Target sequence, a bacterial VOC family protein: MQINTYLAFDGRCKEAFEFYQSILGGEILMMMTYRDSPMAEHTPADQLDRVMHTTYRVKGNILMGADAPSHFGKPTGFSVSIGLDDVDECRRVFDALSEDGSILMPFEKSFFSTGFGMLFDKYGIPWMVNCQAPV

Starting sequence, a 65-residue minibinder: GPESLKRANLKFRAFIRENLELNDDMPKVWKLFKKEHPEVFKKKLSPEELVERFMKFAEEWKKSQ

This is the structural model for those sequences.
Amino acid sequence: MQINTYLAFDGRCKEAFEFYQSILGGEILMMMTYRDSPMAEHTPADQLDRVMHTTYRVKGNILMGADAPSHFGKPTGFSVSIGLDDVDECRRVFDALSEDGSILMPFEKSFFSTGFGMLFDKYGIPWMVNCQAPV
Amino acid sequence: GPESLKRANLKFRAFIRENLELNDDMPKVWKLFKKEHPEVFKKKLSPEELVERFMKFAEEWKKSQ
Repeated sequence: MQINTYLAFDGRCKEAFEFYQSILGGEILMMMTYRDSPMAEHTPADQLDRVMHTTYRVKGNILMGADAPSHFGKPTGFSVSIGLDDVDECRRVFDALSEDGSILMPFEKSFFSTGFGMLFDKYGIPWMVNCQAPV
Repeated sequence: GPESLKRANLKFRAFIRENLELNDDMPKVWKLFKKEHPEVFKKKLSPEELVERFMKFAEEWKKSQ
């Protein structure tokens, strides 16, 4: 059984996953556009460069994404949670992901965490970054 | 047609998700399929039929690794 996060974008999927890789490391295992897929001959010309699917692996975790046709409404009430052992690395990741985005909760030490913050990135993806080192 | 493309897309995305170990090679295997089986593209297959043939090829390629 697998549970993997699947992120939908409006044409910025490639940019977004390259951005995540630049921050978190790891590997984009595959990124296939409609042009470079079995669907190419049947895809409208203005959609050929959209990402049909991407799989990204970092530290044993899988994130997936695509440039999906728009769904009605944007889902809310979830976050992708990143846990790291080093507080300075957590702060770096938080600051990098929040670039041109918005901060919901600033990255700060608290009674329950050596560092915790919440943000929306520039693609509208919600993240939590938590330092797992003992308080 | 539109329905065949929808079914092809659903099948291929499911195949990708069910075969994570193949993901790293998937773009390469697609190029290899086109090189080794150009006749498939001359037959004017539906999108669904094309995907099914590619998935079979990819599974066989995986076994040979």

The site on the target combines strands, which carry Tyr6, Glu27, Leu29, Met30, Met32, Met52, His53, Thr55 and Met64, with a loop stretch from Tyr34 to Pro44. The binder meets this methionine-rich surface with helices 1, 2 and 4. All structures here are predicted, and every verdict on binding is computed from them rather than measured.

Each mutant carries one substitution in the binder and is compared with the parent sequence, meaning the best design up to that point.

Q: Binder Phe12, in helix 1, sits among target Met32, Pro38, Met39 and Met52. What does Phe12Trp do?

A: It is predicted to be severely damaging. The mutant cannot be placed reliably on the target, so its contacts are unknown. A hydrophobic pocket that fits a phenyl ring may lack room for the larger indole.

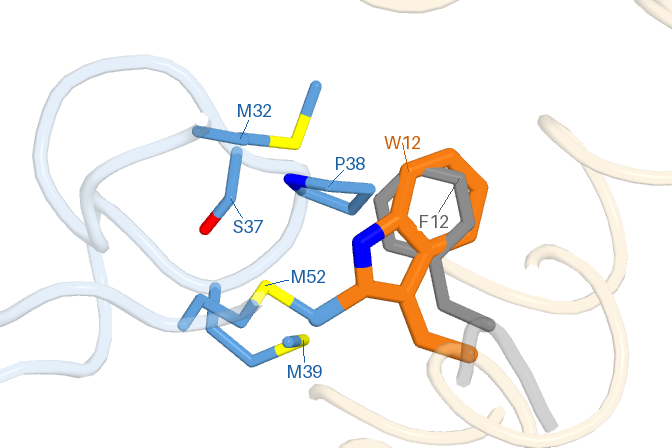
Phe12Trp with target Met32, Pro38, Met39 and Met52, showing the old side chain in gray, the new one in orange and target residues in blue. The close-ups each come from a single predicted structure, whose polar contacts are dashed; the description keeps to bonds found in a majority of the models.

Q: In helix 4, binder Phe54 only grazes target Pro38. How does Phe54Trp fare?

A: This substitution is predicted to be damaging. Again no dependable model of the complex emerges. Since the phenylalanine has so little contact with the target, the extra bulk may instead disturb the binder's own packing.

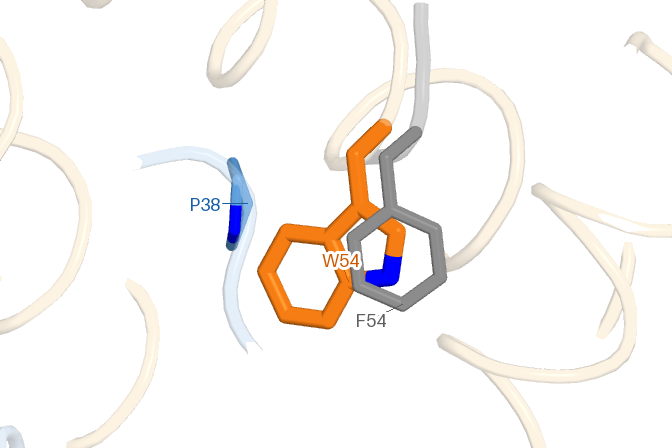
Phe54Trp beside target Pro38.

Q: Binder Arg17, in helix 1, rests against target Met64. What follows from Arg17Gln?

A: The change is predicted to be advantageous, and Gln17 enters the parent sequence. Glutamine keeps the contact with target Met64 and adds one with Tyr6. A shorter, uncharged side chain probably settles more easily against these largely nonpolar neighbours.

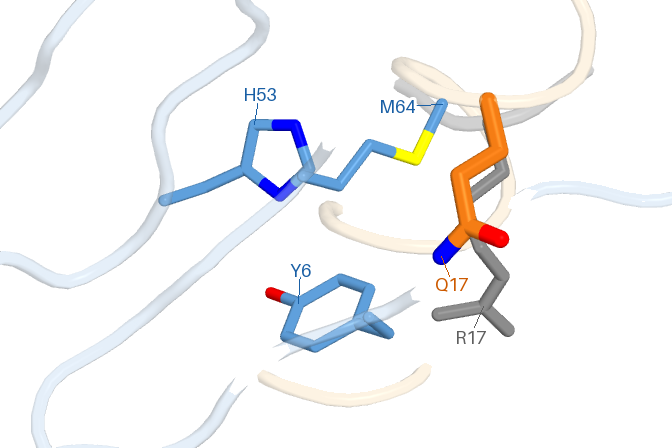
Arg17Gln with target Tyr6, His53 and Met64.

Q: From helix 1, binder Arg13 hydrogen-bonds to target Tyr34 and the backbone of Met52. What happens with Arg13Trp?

A: Tryptophan here is predicted to be damaging, and the binder's position on the target becomes uncertain. A rigid indole with a single NH presumably cannot reproduce the bonds made by arginine's flexible, donor-rich side chain.

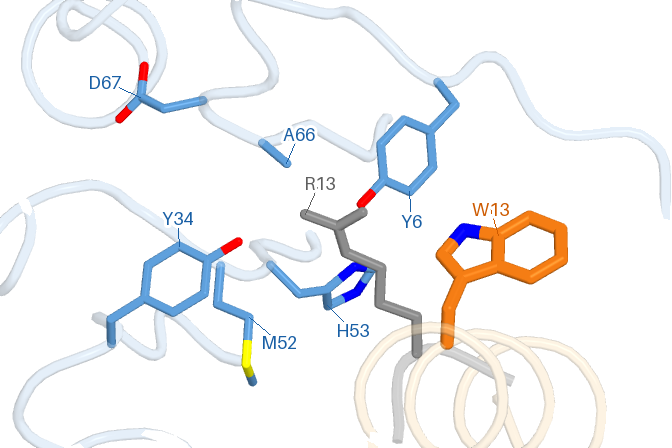
Arg13Trp with target Tyr6, Tyr34, Met52 and His53.

Q: Binder Leu5, early in helix 1, touches Met39 and His42 in the target loop. What is the effect of Leu5Val?

A: It is predicted to be tolerated, with no real change, and the parent sequence keeps leucine. Valine still reaches target His42 but loses Met39, which suggests that this particular methionine contact adds little.

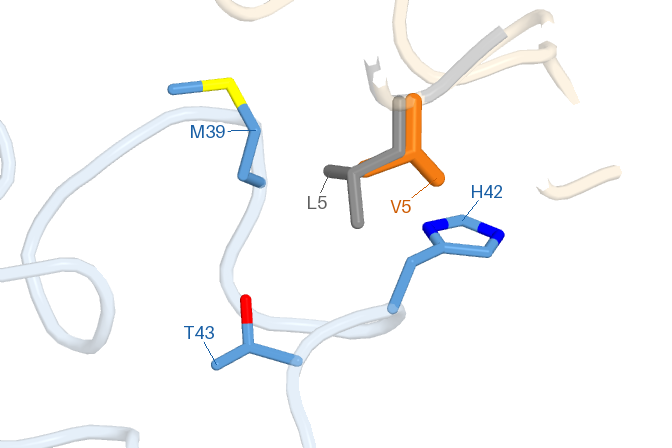
Leu5Val near target Met39, His42 and Thr43.

Q: Binder Asp24, in helix 2, makes only faint contact with target Leu29. What comes of reversing its charge with Asp24Lys?

A: The reversal is predicted to be advantageous, so Lys24 joins Gln17 in the parent sequence. Lysine lies against target Leu29 and forms a salt bridge with Glu27. The likely benefit is that a positive charge replaces a negative one near the glutamate, while the longer aliphatic stem suits the leucine.

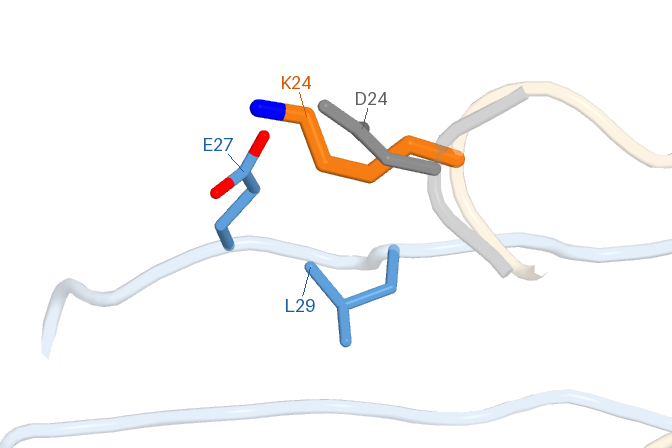
Asp24Lys with target Glu27 and Leu29.

Q: Next door, binder Asn23 contacts target Met30 and hydrogen-bonds to Thr55. How does Asn23Tyr compare?

A: It is predicted to be tolerated, without enough difference to be kept. Tyrosine gives up the hydrogen bond and merely brushes target Met30. Binder Ile16 also loses that methionine, and binder Lys24 loses its salt bridge. Meanwhile binder Arg13 bonds to target Tyr6, and binder Leu20 meets target Thr55 and Ile62. The gains may offset the losses.

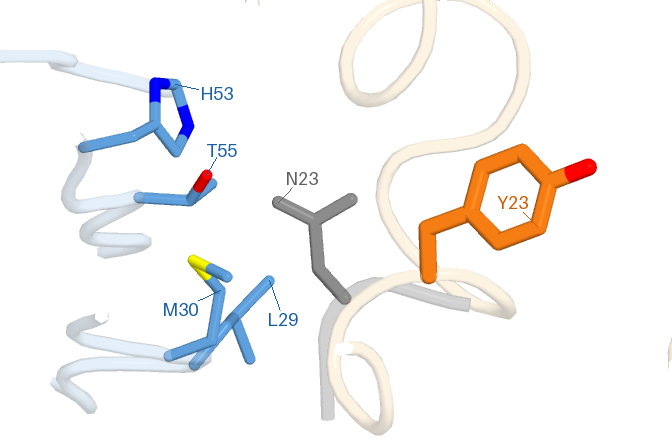
Asn23Tyr among target Leu29, Met30, His53 and Thr55.

Q: Binder Pro27, in helix 2, lies against target Met30 and Met32. What does Pro27Tyr bring?

A: The substitution is predicted to be tolerated, and proline stays. Tyrosine touches target Met32 and Asp36, while binder Trp30 loses both. Binder Lys24 gains a backbone-to-backbone hydrogen bond with target Leu29, and binder Phe54 settles onto target Pro38. Contact seems to be redistributed with little net effect.

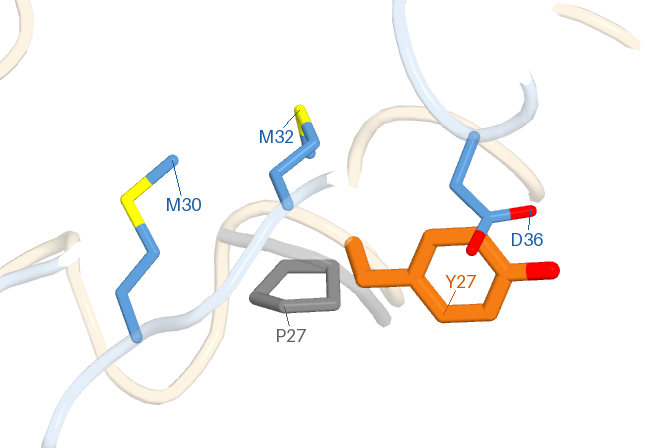
Pro27Tyr with target Met30, Met32 and Asp36.

Q: What if the same proline, over target Met30 and Met32, is replaced through Pro27Leu?

A: Leucine too is predicted to be tolerated, leaving the parent sequence as it is. It trades both methionines for target Asp36, which binder Trp30 no longer touches. Position 27 apparently does not depend on any one of these contacts.

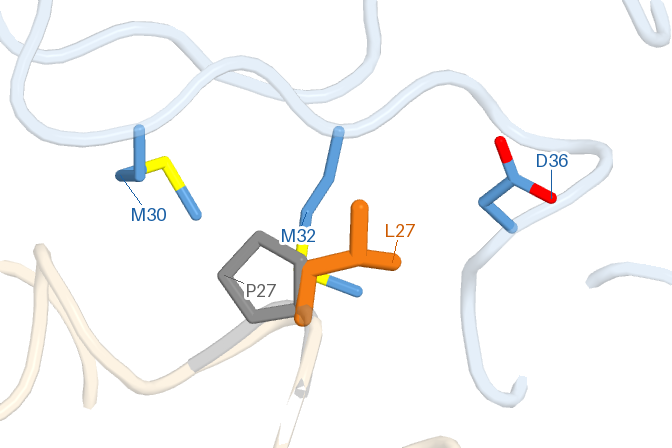
Pro27Leu with target Met30, Met32 and Asp36.

Q: Binder Phe41, in helix 3, is scarcely in contact with target Glu41. What is the result of Phe41Lys?

A: The mutant comes out about level: lysine is predicted to be tolerated but is not adopted. Its contact with target Glu41 is just as marginal, and binder Trp30 loses target Asp36. No salt bridge forms, perhaps because the opposite charges are poorly placed to pair.

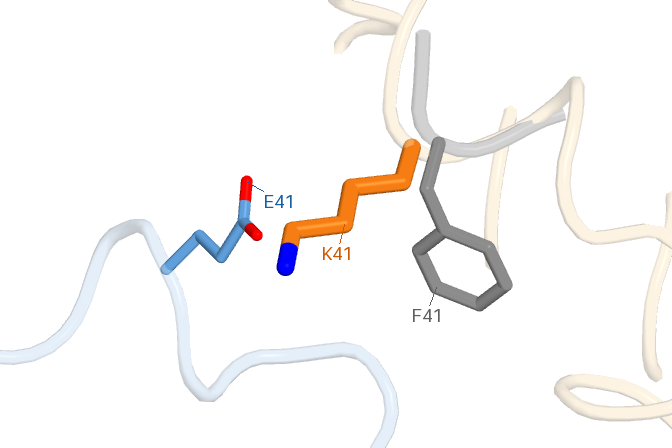
Phe41Lys near target Glu41.

Q: Binder Gln17 now rests on target Tyr6 and Met64. How does Gln17Trp turn out?

A: It is predicted to be damaging. Tryptophan touches the same residues, and binder Arg13 gains a hydrogen bond to target Tyr6 and packing against Met52, although binder Ala8 loses target Met39. These contacts do not readily explain the result. With glutamine ahead of both arginine and tryptophan, the position may prefer modest size.

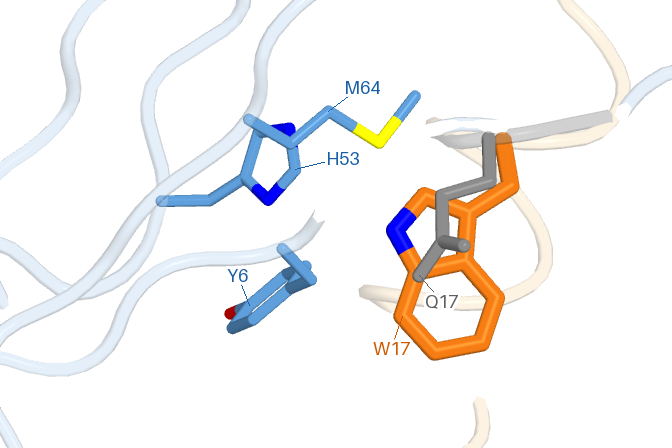
Gln17Trp with target Tyr6, His53 and Met64.

Q: Returning to binder Leu5, against target Met39 and His42, what does Leu5Thr do?

A: Threonine is predicted to be tolerated, and the parent sequence is unchanged. It only skims both target residues, and binder Ala8 parts from target Met39. Together with the valine mutant, this suggests that close packing at position 5 is dispensable.

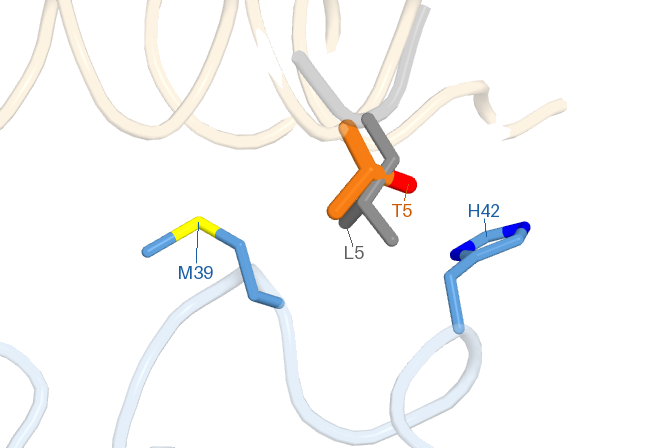
Leu5Thr beside target Met39 and His42.

Q: Binder Ile16, in helix 1, fits against Met30, Met52 and His53 on the target strands. What follows from Ile16Asn?

A: This substitution is predicted to be damaging. Asparagine retains only target His53, while binder Leu20 picks up target Ile62. A polar amide is probably a poor replacement for a branched hydrocarbon that covers methionines.

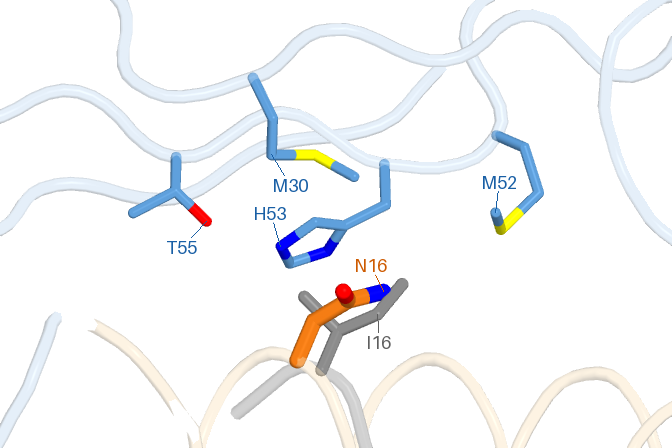
Ile16Asn among target Met30, Met52, His53 and Thr55.

Q: Binder Asn9, also in helix 1, lightly touches target Tyr34, Met39 and Met52. What happens with Asn9Thr?

A: The substitution is predicted to be strongly advantageous, and Thr9 is carried forward with Gln17 and Lys24. Threonine packs against target Tyr34 and Met52. Elsewhere, binder Arg13 gains a hydrogen bond to target Tyr6, the backbone of binder Leu45 bonds to target His42, and binder Phe54 meets target Pro38. Threonine's methyl group plausibly suits the ring and thioether better than an amide does, helping the whole binder seat itself.

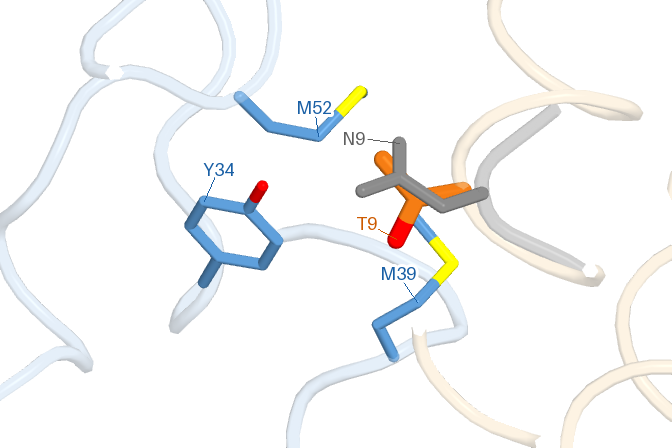
Asn9Thr with target Tyr34, Met39 and Met52.

Q: In helix 4, binder Pro47 leans on target His42. How does Pro47Asn fare?

A: It is predicted to be tolerated, with too little difference to displace proline. Asparagine contacts target Met39 and His42 and hydrogen-bonds to the latter, while binder Asn23 adds packing against target Thr55. However, binder Leu5 and Leu45 lose their contacts with the histidine, so the new bond may simply replace an old one.

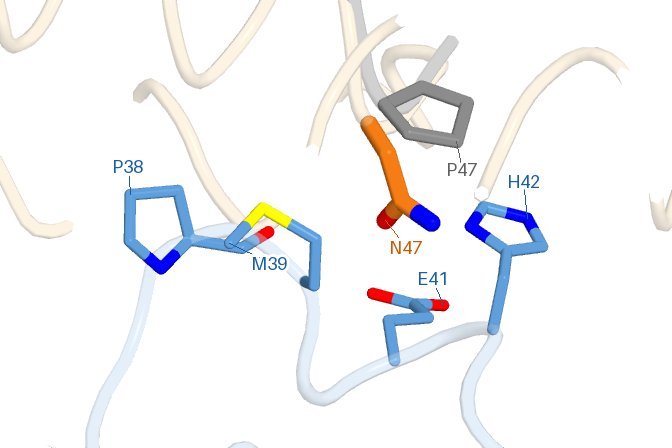
Pro47Asn near target Pro38, Met39, Glu41 and His42.

Q: Binder Arg13 now hydrogen-bonds to target Tyr6, Tyr34 and the Met52 backbone. What is the effect of Arg13Tyr?

A: Tyrosine is predicted to be severely damaging. It packs against target Met52 and keeps the backbone bond, but the bonds to the target tyrosines vanish, and binder Thr9 loses target Tyr34. A lone hydroxyl probably cannot link the partners that a guanidinium group spans.

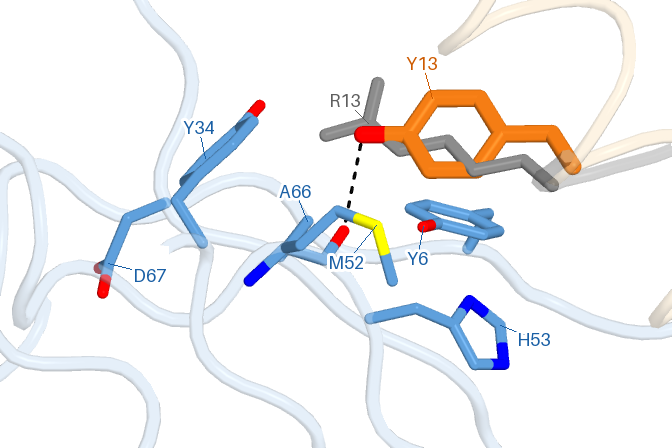
Arg13Tyr with target Tyr6, Tyr34, Met52 and His53.

Q: Binder Phe41 still sits at the edge of contact with target Glu41. What does Phe41His change?

A: Very little: histidine is predicted to be tolerated and is not carried forward. It hardly reaches target Glu41 either. As the lysine mutant also suggests, this position seems peripheral to the interface.

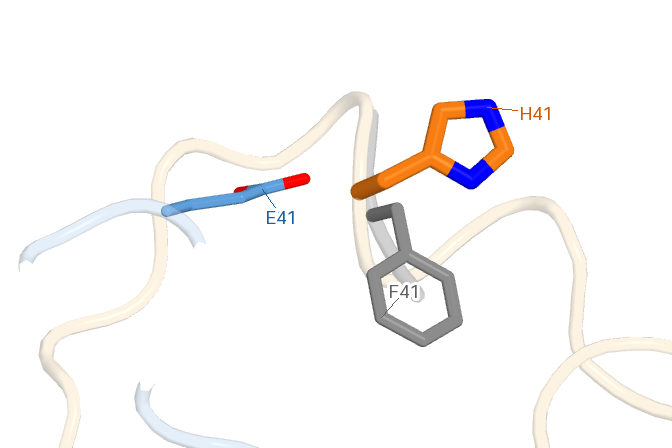
Phe41His near target Glu41.

Q: What comes of Arg13Pro, replacing the binder arginine that bonds to target Tyr6, Tyr34 and the Met52 backbone?

A: It is predicted to be severely damaging. Proline touches target Tyr6 and His53 but makes none of those bonds, and the binder shifts. Binder Thr9, Leu10 and Phe12 gain target Pro69, Tyr6 and His53, respectively, while binder Phe12 and Met26 lose target Met32 and binder Gln17 loses target Met64. As with the aromatic replacements, missing hydrogen bonds are a likely cause, and proline may also distort helix 1.

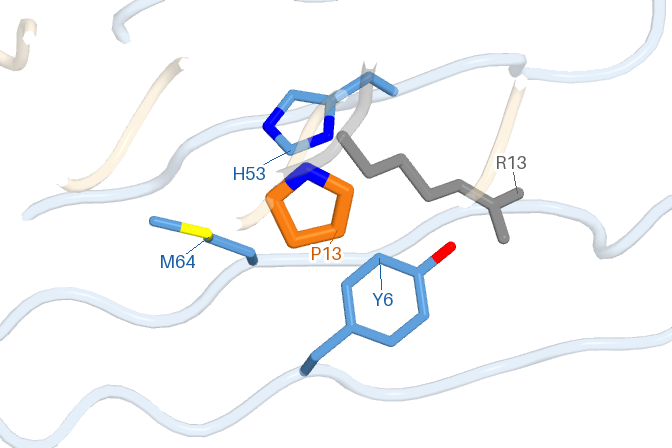
Arg13Pro, with the old binder laid onto the new pose, beside target Tyr6, His53 and Met64.

Q: Binder Asn23 touches target Met30 and hydrogen-bonds to Thr55. How does Asn23Glu compare?

A: Glutamate is predicted to be damaging. It keeps both interactions and adds packing against target Thr55, but binder Ile16 and Met26 lose target Met30, and binder Ala8 loses target Met39. Since tyrosine is tolerated without the hydrogen bond, that bond seems not to be decisive. The trouble may be a negative charge that unsettles the nearby hydrophobic packing.

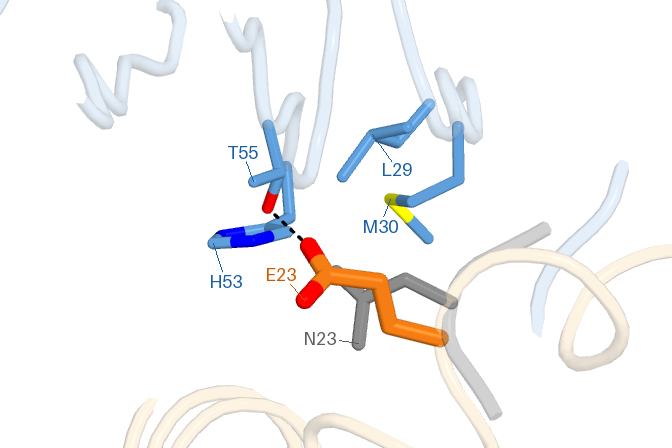
Asn23Glu among target Leu29, Met30, His53 and Thr55.

The best design in the series combines Asn9Thr, Arg17Gln and Asp24Lys. Its interface is modelled with confidence, and the combination is predicted to be strongly advantageous relative to the start.

Final sequence: GPESLKRATLKFRAFIQENLELNKDMPKVWKLFKKEHPEVFKKKLSPEELVERFMKFAEEWKKSQ

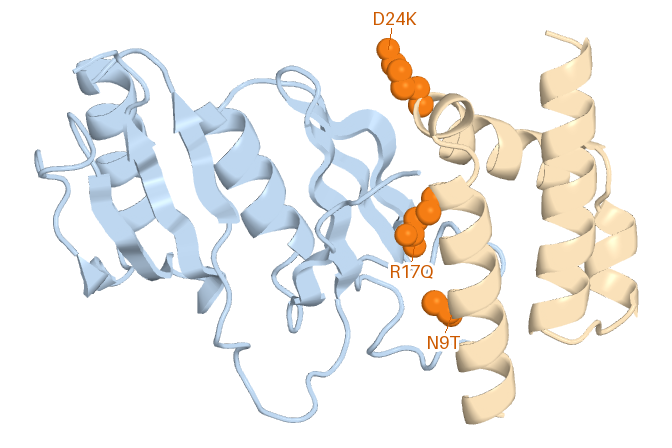
The whole final complex, with the target in pale blue, the binder in pale orange and the side chains that differ from the start as orange spheres.

Against this target, the predictions favor a binder whose helix 1 surrounds a hydrogen-bonding arginine with closely fitted side chains. Binder Arg13 links target Tyr6, Tyr34 and the Met52 backbone, and none of the replacements tried matches it. Around it, the favored residues are phenylalanine at 12 and a hydrophobic isoleucine at 16 to cover the target methionines, a compact threonine at 9, and a neutral, medium-sized glutamine at 17.

On helix 2, the predictions favor lysine at 24, facing target Glu27. Binder Met26, Trp30, Leu50 and Val51 supply further modelled packing, though no mutant tests them. Binder positions 5, 27, 41 and 47 accept the alternatives tried without clear gain, and position 23 accepts either asparagine or tyrosine. The binder choices that the predictions disfavor are tryptophan at 12, 17 or 54, asparagine at 16, glutamate at 23, and giving up the arginine at 13.